Q: What surface does this 68-residue minibinder cover on pyridoxamine 5'-phosphate oxidase from Mycobacteriaceae?

Target: MKPARDVRTKRITLNIDPVEARDLLERVPRACVAFVDADGPRVEPVVVRCTDGHYMVGMPPNAARRITDDAEVVLLIDEGFQFFDLRAIYVRGHVQLCDVAASADDDRVWARLQPTRILAWDYASIREVEVDDES

Starting binder: SDEVDKIYKQFKKFVDEMGDDFKELAKISKKDFKKILKYAKKLFKEQGESNIFSLLMILLALVAVLQL

Backbone model:
């Protein structure tokens, strides 16, 4: 049966389970952290590791100096593949700067991210949904 | 200015394609978007990226944190 209505649809990216999306971290993904400092919004490149469900963010020293302890940030992790096969993890949360170096070879400043919201999605997975015109 | 308008429209479409998760981020004013675009472009250029998706992801992070 085909409804002959003004029902509008649009294509959206399908959400995926953030736990299952963590295999992105094995593919050496791009990552950045966004935050607001005294000079306005900033974004810096980071290295991300996830151990025992904890997101750790490795920042260049100059970037780390701009972030206050317990600041709310957004971490975005995306796959570096081409335009067909894009997956991402969004983590909003608060950072705690760590004094402990991650390794002897790494001069990055590490922070633990305490997440308040985690989302993941896969741009290769698209579905049509009805656009509900409630507004 | 023409480039700003183009990227702003692309960003709004990008956010819309993500369903309801980031719907409020599409409401960012063009004025505020122009401010954050310079930071996003700086990082995008420093990473040596050429894929518009990477720029849109950086913009997403910046808009999200600005609207805290």
């Amino acid at each position: 049966m085909k409804p002959a209505r003004d029902v509008r649809t649009k294509r959206i990216t399908l959400n995926i389970d953030p736990v299952e999306a963590r295999d992105l971290l094995e593919r050496v993904p791009r990552a950045c952290v966004a935050f607001v400092d005294a000079d306005g919004p900033r974004v810096e490149p980071v290295v991300v590791r996830c151990t025992d469900g904890h997101y750790m963010v490795g920042m260049p020293p100059n970037a780390a100096r701009r972030i206050t302890d317990d600041a709310e940030v957004v971490l975005l992790i995306d796959e570096g593949f081409q335009f067909f096969d894009l997956r991402a993890i969004y983590v909003r949360g608060h950072v705690q700067l760590c004094d402990v170096a991650a390794s002897a070879d790494d001069d990055r400043v590490w922070a633990r991210l305490q997440p308040t919201r985690i989302l993941a999605w896969d741009y290769a997975s698209i579905r049509e949904v009805e656009v509900d015109d409630e507004s | 200015s023409d480039e700003v308008d183009k990227i702003y429209k692309q960003f709004k479409k990008f956010v819309d394609e993500m369903g309801d998760d980031f719907k409020e981020l599409a409401k960012i004013s063009k004025k505020d978007f122009k401010k954050i675009l310079k930071y996003a472009k700086k990082l995008f250029k420093e990473q040596g990226e050429s894929n518009i998706f990477s720029l849109l992801m950086i913009l997403l992070a910046l808009v999200a944190v600005l609207q805290l």

A: Mostly a face of strands, where the target's hydrophobic Val43, Leu76, Tyr90 and Trp121 lie among charged residues such as Arg30 and Asp78. The binder's fourth helix supplies much of the contact. All structures and binding effects here are computed, not measured.

Q: The start is our working design. Would you keep F14M/F53I or drop it?

A: Either way; predicted binding hardly shifts. Both new side chains find target Phe83, perhaps offsetting lost ring packing against target Tyr123. The working design changes only on improvement, so it stands.

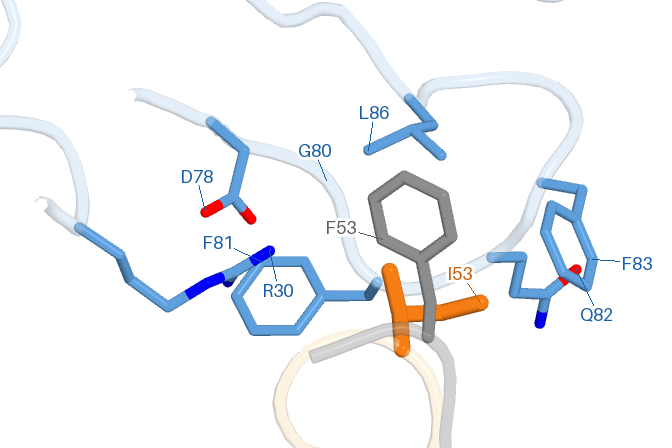
F53I near target Gln82, Phe83 and Leu86, with the old side chain gray, the new orange and target residues blue. In every panel, a dashed line is a polar contact in that particular model; the text follows the consensus of the predictions, so the two can differ.

Q: Does E17D/F22N/S54T gain or lose affinity?

A: It loses heavily in the prediction. Binder Asp17 lacks Glu17's backbone hydrogen bonds to target Thr13, and small, polar Asn22 gives up packing against target Tyr90, Leu119 and Trp121. Thr54 preserves the bond to target Arg30.

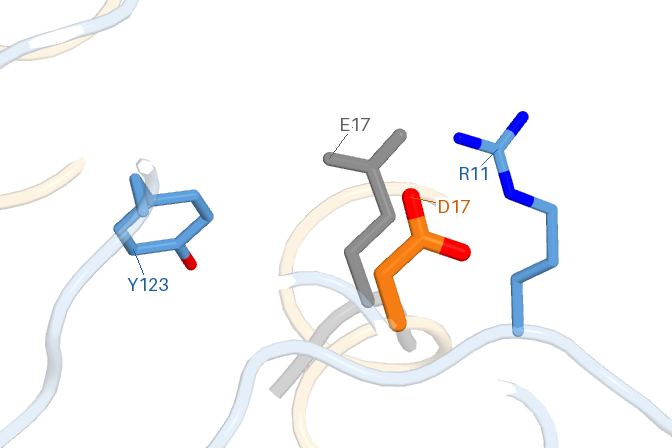
E17D beside target Arg11 and Tyr123.

Q: Is F14M/M18E/M57V better, worse or equivalent?

A: A far worse predicted binder, with no reliable placement. Both original methionines lie against target Trp121, so adding charge and shortening a side chain there may spoil a hydrophobic cluster.

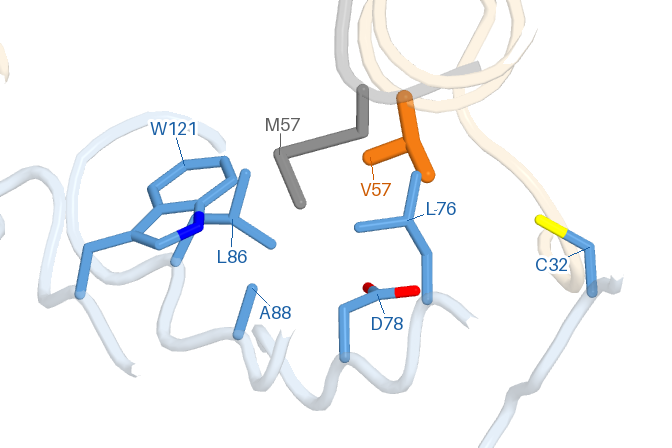
M57V among target Leu76, Leu86 and Trp121.

Q: Keep or drop N51W/L60I?

A: Drop it; modelled binding suffers badly. Binder loop residue 51, formerly grazing target Phe81, now lies against target Val43 through Pro45, while residue 60 leaves target Trp121 for Leu76. The bulky tryptophan may unsettle the fit.

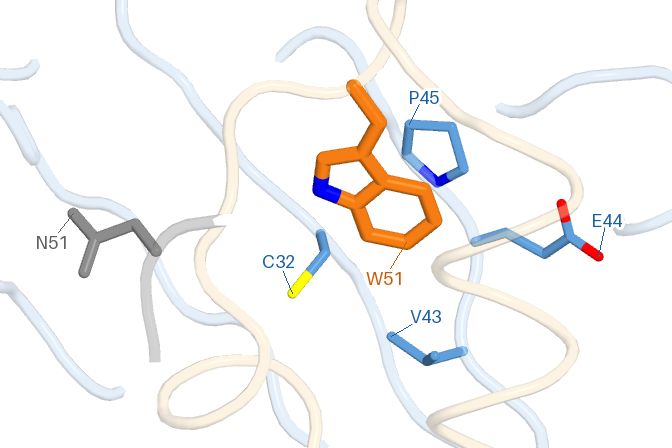
N51W near target Val43, Glu44 and Pro45, with the old binder overlaid on the new pose.

Q: What happens to affinity with D16L/V65S/L66I?

A: It is predicted to fall sharply. Leu16 cannot keep the salt bridge to target Lys10, and polar Ser65 loses target Val36, though Ile66 still meets target Pro41. Binder Glu17's backbone pairing also disappears.

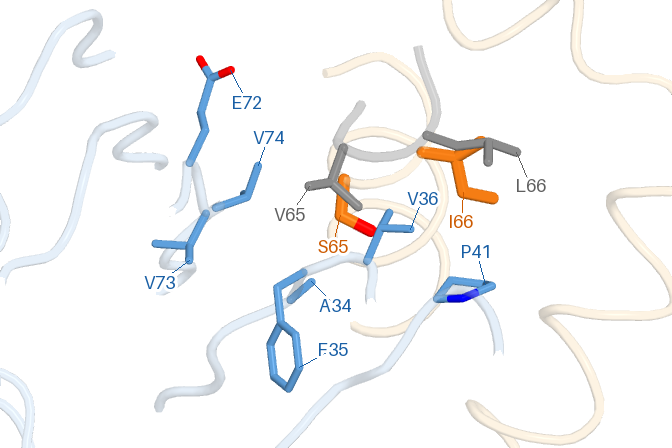
V65S/L66I near target Ala34, Val36 and Pro41.

Q: How does M18V/D21Y/Q47L compare?

A: Worse, by prediction. Val18 retains target Trp121, but Tyr21 trades hydrogen bonds to target Asn15 and Arg117 for packing, and the first helix loses links to target Lys10, Thr13 and Tyr123. Binder residue 47 stays peripheral.

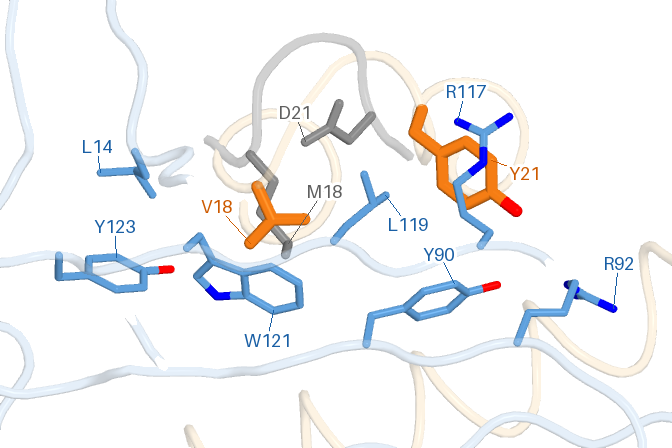
D21Y/M18V near target Tyr90, Arg117 and Trp121.

Q: Would you keep D16Y/M18Y?

A: No; computed binding suffers. Tyr18 reaches target Leu14 as well as Trp121, but Tyr16 finds no stable partner to replace target Lys10. Binder Glu17 again loses its backbone pairing.

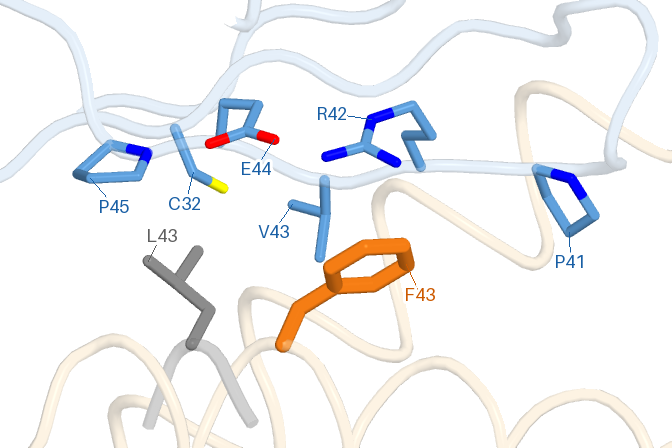
L43F near target Pro41, Arg42 and Val43.

Q: That round leaves the start in place. Does L43F/I58N/L60T gain or lose affinity against it?

A: Neither, in the model. Phe43 and Asn58 both retain target Val43, while Thr60 moves from target Trp121 to Leu76. Binder positions 58 and 60 apparently tolerate small polar residues in this combination.

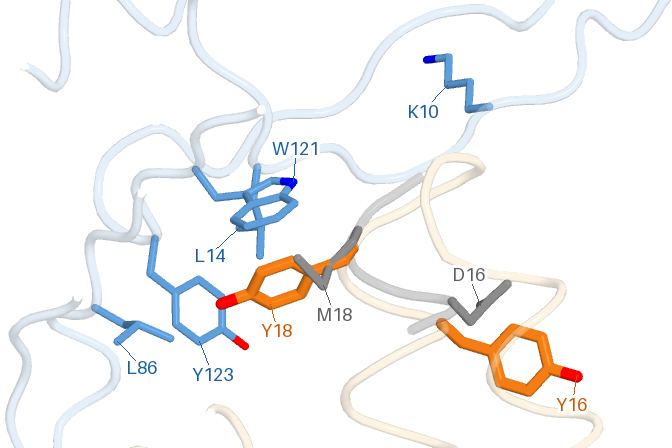
M18Y/D16Y near target Lys10, Leu14 and Trp121.

Q: Evaluate L43H/V65Y: better, worse or equivalent?

A: Far worse, and the prediction settles on no convincing pose. Binder Leu43 originally covers target Val43 and Pro45, and Val65 covers target Ala34 through Val36. Histidine may be too polar, or tyrosine too large.

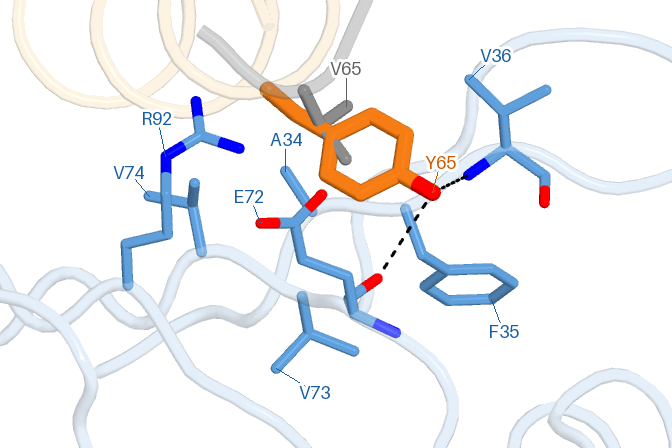
V65Y near target Ala34, Phe35 and Val36.

Q: Keep or drop F53Y/A64M?

A: Keep it; predicted binding improves. Tyr53 retains target Leu86 and Tyr123, while the longer Met64 reaches target Val74 as well as Tyr90. Filling that hydrophobic space plausibly helps, though neither substitution is tested alone. Both enter the working design.

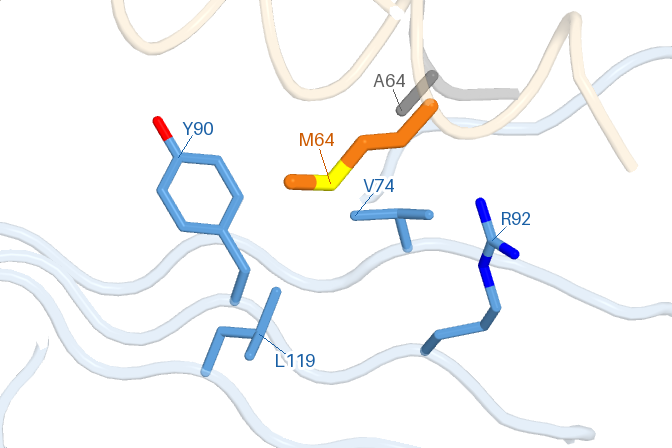
A64M near target Val74, Tyr90 and Arg92.

Q: Does M18L/S54W/L66W gain or lose affinity?

A: It loses a great deal, by prediction. Leu18 retains target Trp121, Trp54 moves its hydrogen bond from target Arg30 to Asp78, and Trp66 covers target Gly40 and Pro41. These contacts don't explain the loss.

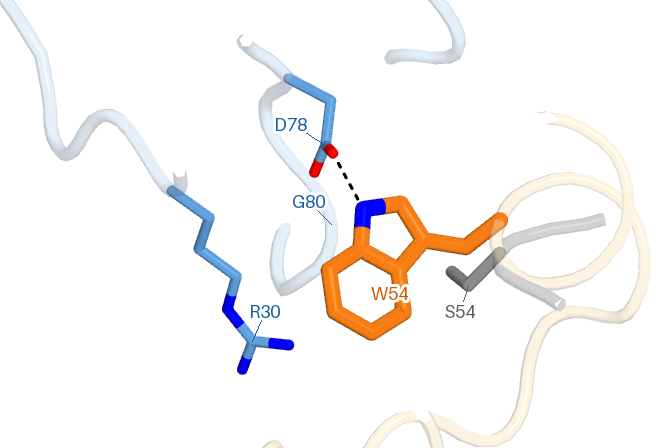
S54W near target Arg30, Asp78 and Gly80.

Q: How would you rate E17Y/E49V?

A: A far worse predicted binder. Tyr17 rests against target Arg11 and Ile12 without the backbone bonds to Thr13, and Val49 loses the salt bridge to target Arg30. Packing seems a poor replacement for these polar links.

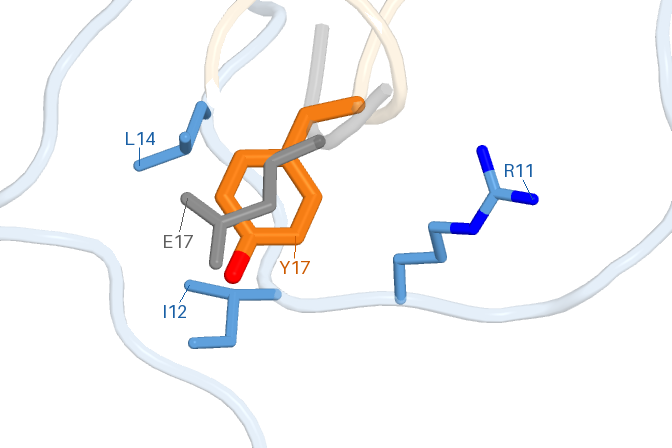
E17Y near target Arg11, Ile12 and Leu14, with the old binder overlaid on the new pose.

Q: Is A61V/M64Q worth keeping?

A: Either way; modelled binding holds level. Val61 adds target Ala34, Val74 and Leu76, and Gln64 keeps methionine's packing while hydrogen bonding to target Tyr90. Contacts lost by binder Phe14 and Met57 may cancel those gains. The working design stands.

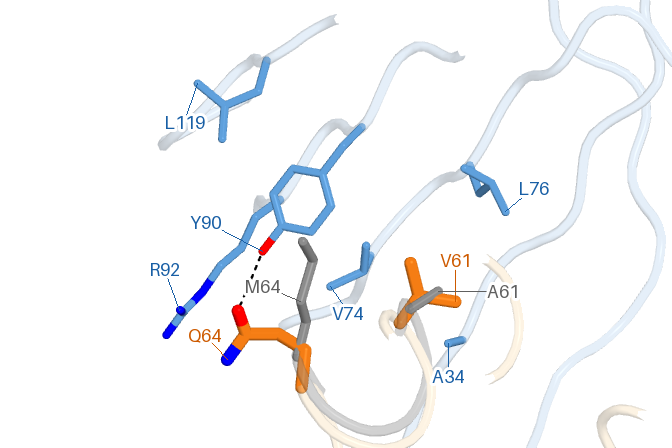
A61V/M64Q near target Val74, Leu76 and Tyr90.

Q: Does affinity rise or fall with Y39A/S54R/L68N?

A: It is predicted to rise. Arg54 forms a salt bridge with target Asp78, despite sitting near the target's like-charged Arg30, which loses its bridge to binder Glu49. Asn68 hydrogen bonds to target Glu72, while Ala39 gives up a bond to target Arg42. Matching the acidic residues may outweigh the losses, and all three substitutions join the working design.

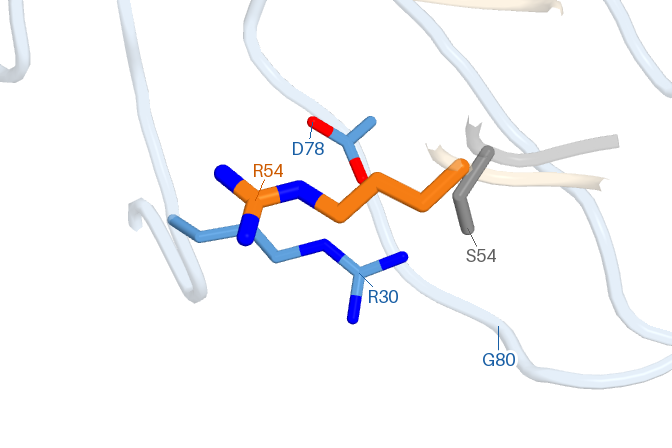
S54R near target Arg30, Asp78 and Gly80.

Q: Is R54Y/M57Y better, worse or equivalent?

A: Equivalent in the model, so neither is adopted. Tyr54 loses the salt bridge to target Asp78, but binder Glu49 regains its own with target Arg30, possibly compensating. Tyr57 leaves target Trp121 and meets Leu76 and Ala88.

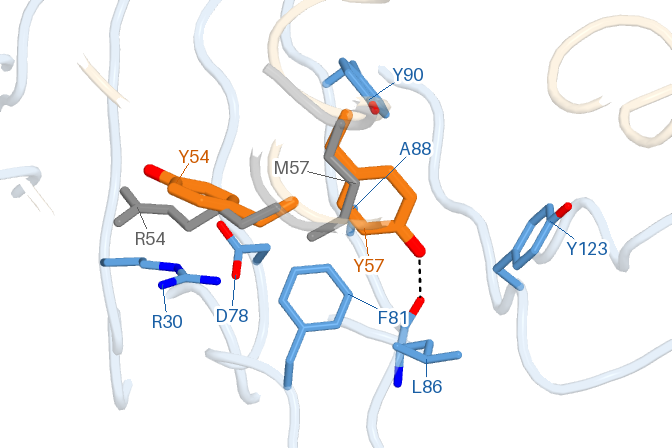
M57Y/R54Y near target Arg30, Asp78 and Ala88.

Q: Keep or drop E17P/L62A?

A: Drop it; predicted binding suffers. Pro17, which has no backbone amide hydrogen, loses the bonds to target Thr13. Ala62 seems too short to replace leucine against target Ala34 and Pro41 through Val43.

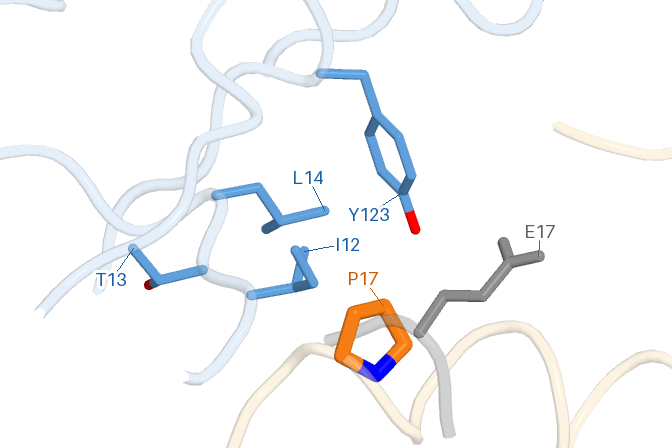
E17P near target Ile12, Thr13 and Leu14.

Q: Does A61W/L62I gain or lose affinity?

A: It loses affinity in the model, and the binder shifts. Trp61 reaches target Leu76, Leu86, Ala88 and Trp121, while Ile62 keeps only target Val43. The large ring may force the move, which brings the first helix onto target Phe83.

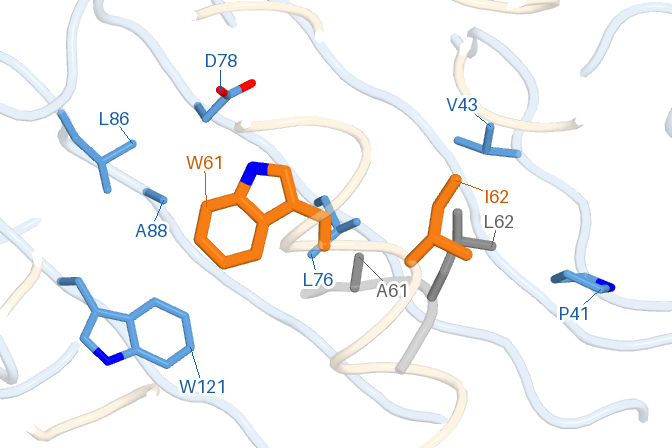
A61W/L62I near target Val43, Leu76 and Trp121.

Q: How does K42T/Y53H/V65A compare?

A: About equivalent, by prediction. Thr42 removes a positive charge near target Arg42, His53 bonds to the backbone of target Phe81, and Ala65 loses target Val36. These may balance, and the working design stays.

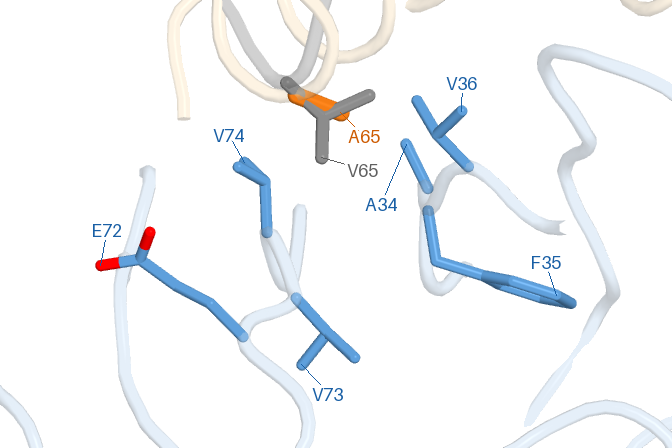
V65A near target Ala34, Phe35 and Val36.

Q: Would you keep L43G/L60F/L66K?

A: No; computed binding suffers severely. Gly43 loses packing against target Val43 and Pro45 and may loosen the third helix. Phe60 retains target Tyr90, while Lys66 brings charge near the target's hydrophobic Val36.

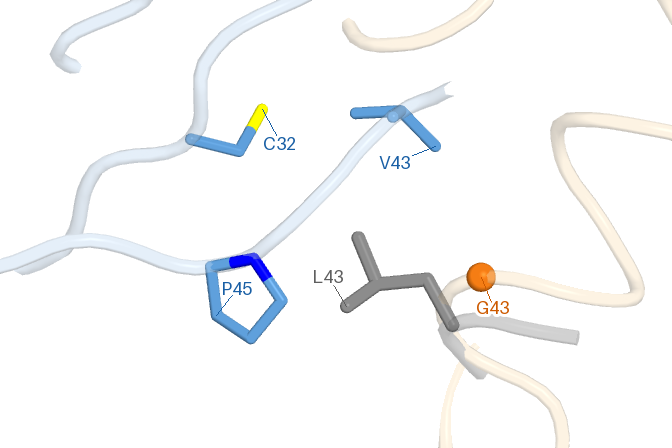
L43G near target Cys32, Val43 and Pro45.

Q: Where does that leave the working design?

A: It is the best overall, carrying Y39A/F53Y/S54R/A64M/L68N. It is predicted to bind far better than the start, with a confidently modelled interface.

Final binder: SDEVDKIYKQFKKFVDEMGDDFKELAKISKKDFKKILKAAKKLFKEQGESNIYRLLMILLALVMVLQN

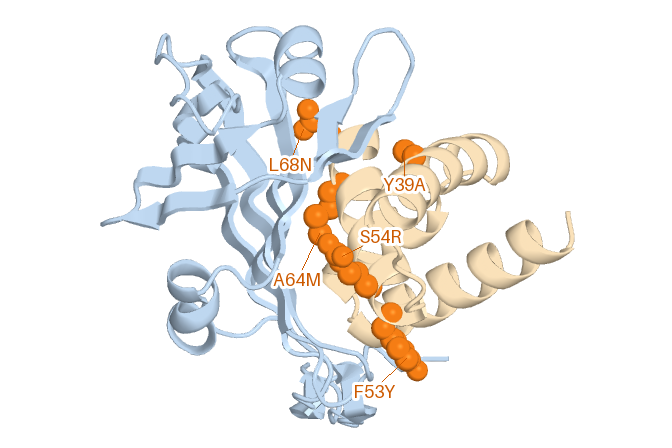
The final complex, with the target pale blue, the binder pale orange and side chains that differ from the start as orange spheres.

Q: What does this target want from a binder?

A: The predictions favor a hydrophobic core: binder Phe14, Met18 and Met57 on target Trp121, Phe22 on target Leu119, Leu43 and Leu62 around target Val43, and a long side chain at 64 reaching target Val74 and Tyr90. Around it, they favor binder Glu17 pairing backbones with target Thr13, Tyr53 on target Phe83 and Leu86, Arg54 facing target Asp78, and Asn68 facing target Glu72.

They argue against disturbing that backbone pairing, trimming binder positions 43 or 62, placing large rings at 51, 61 or 65, and replacing binder Met18 or Leu66. Every round combines substitutions, so each single-position preference remains an inference.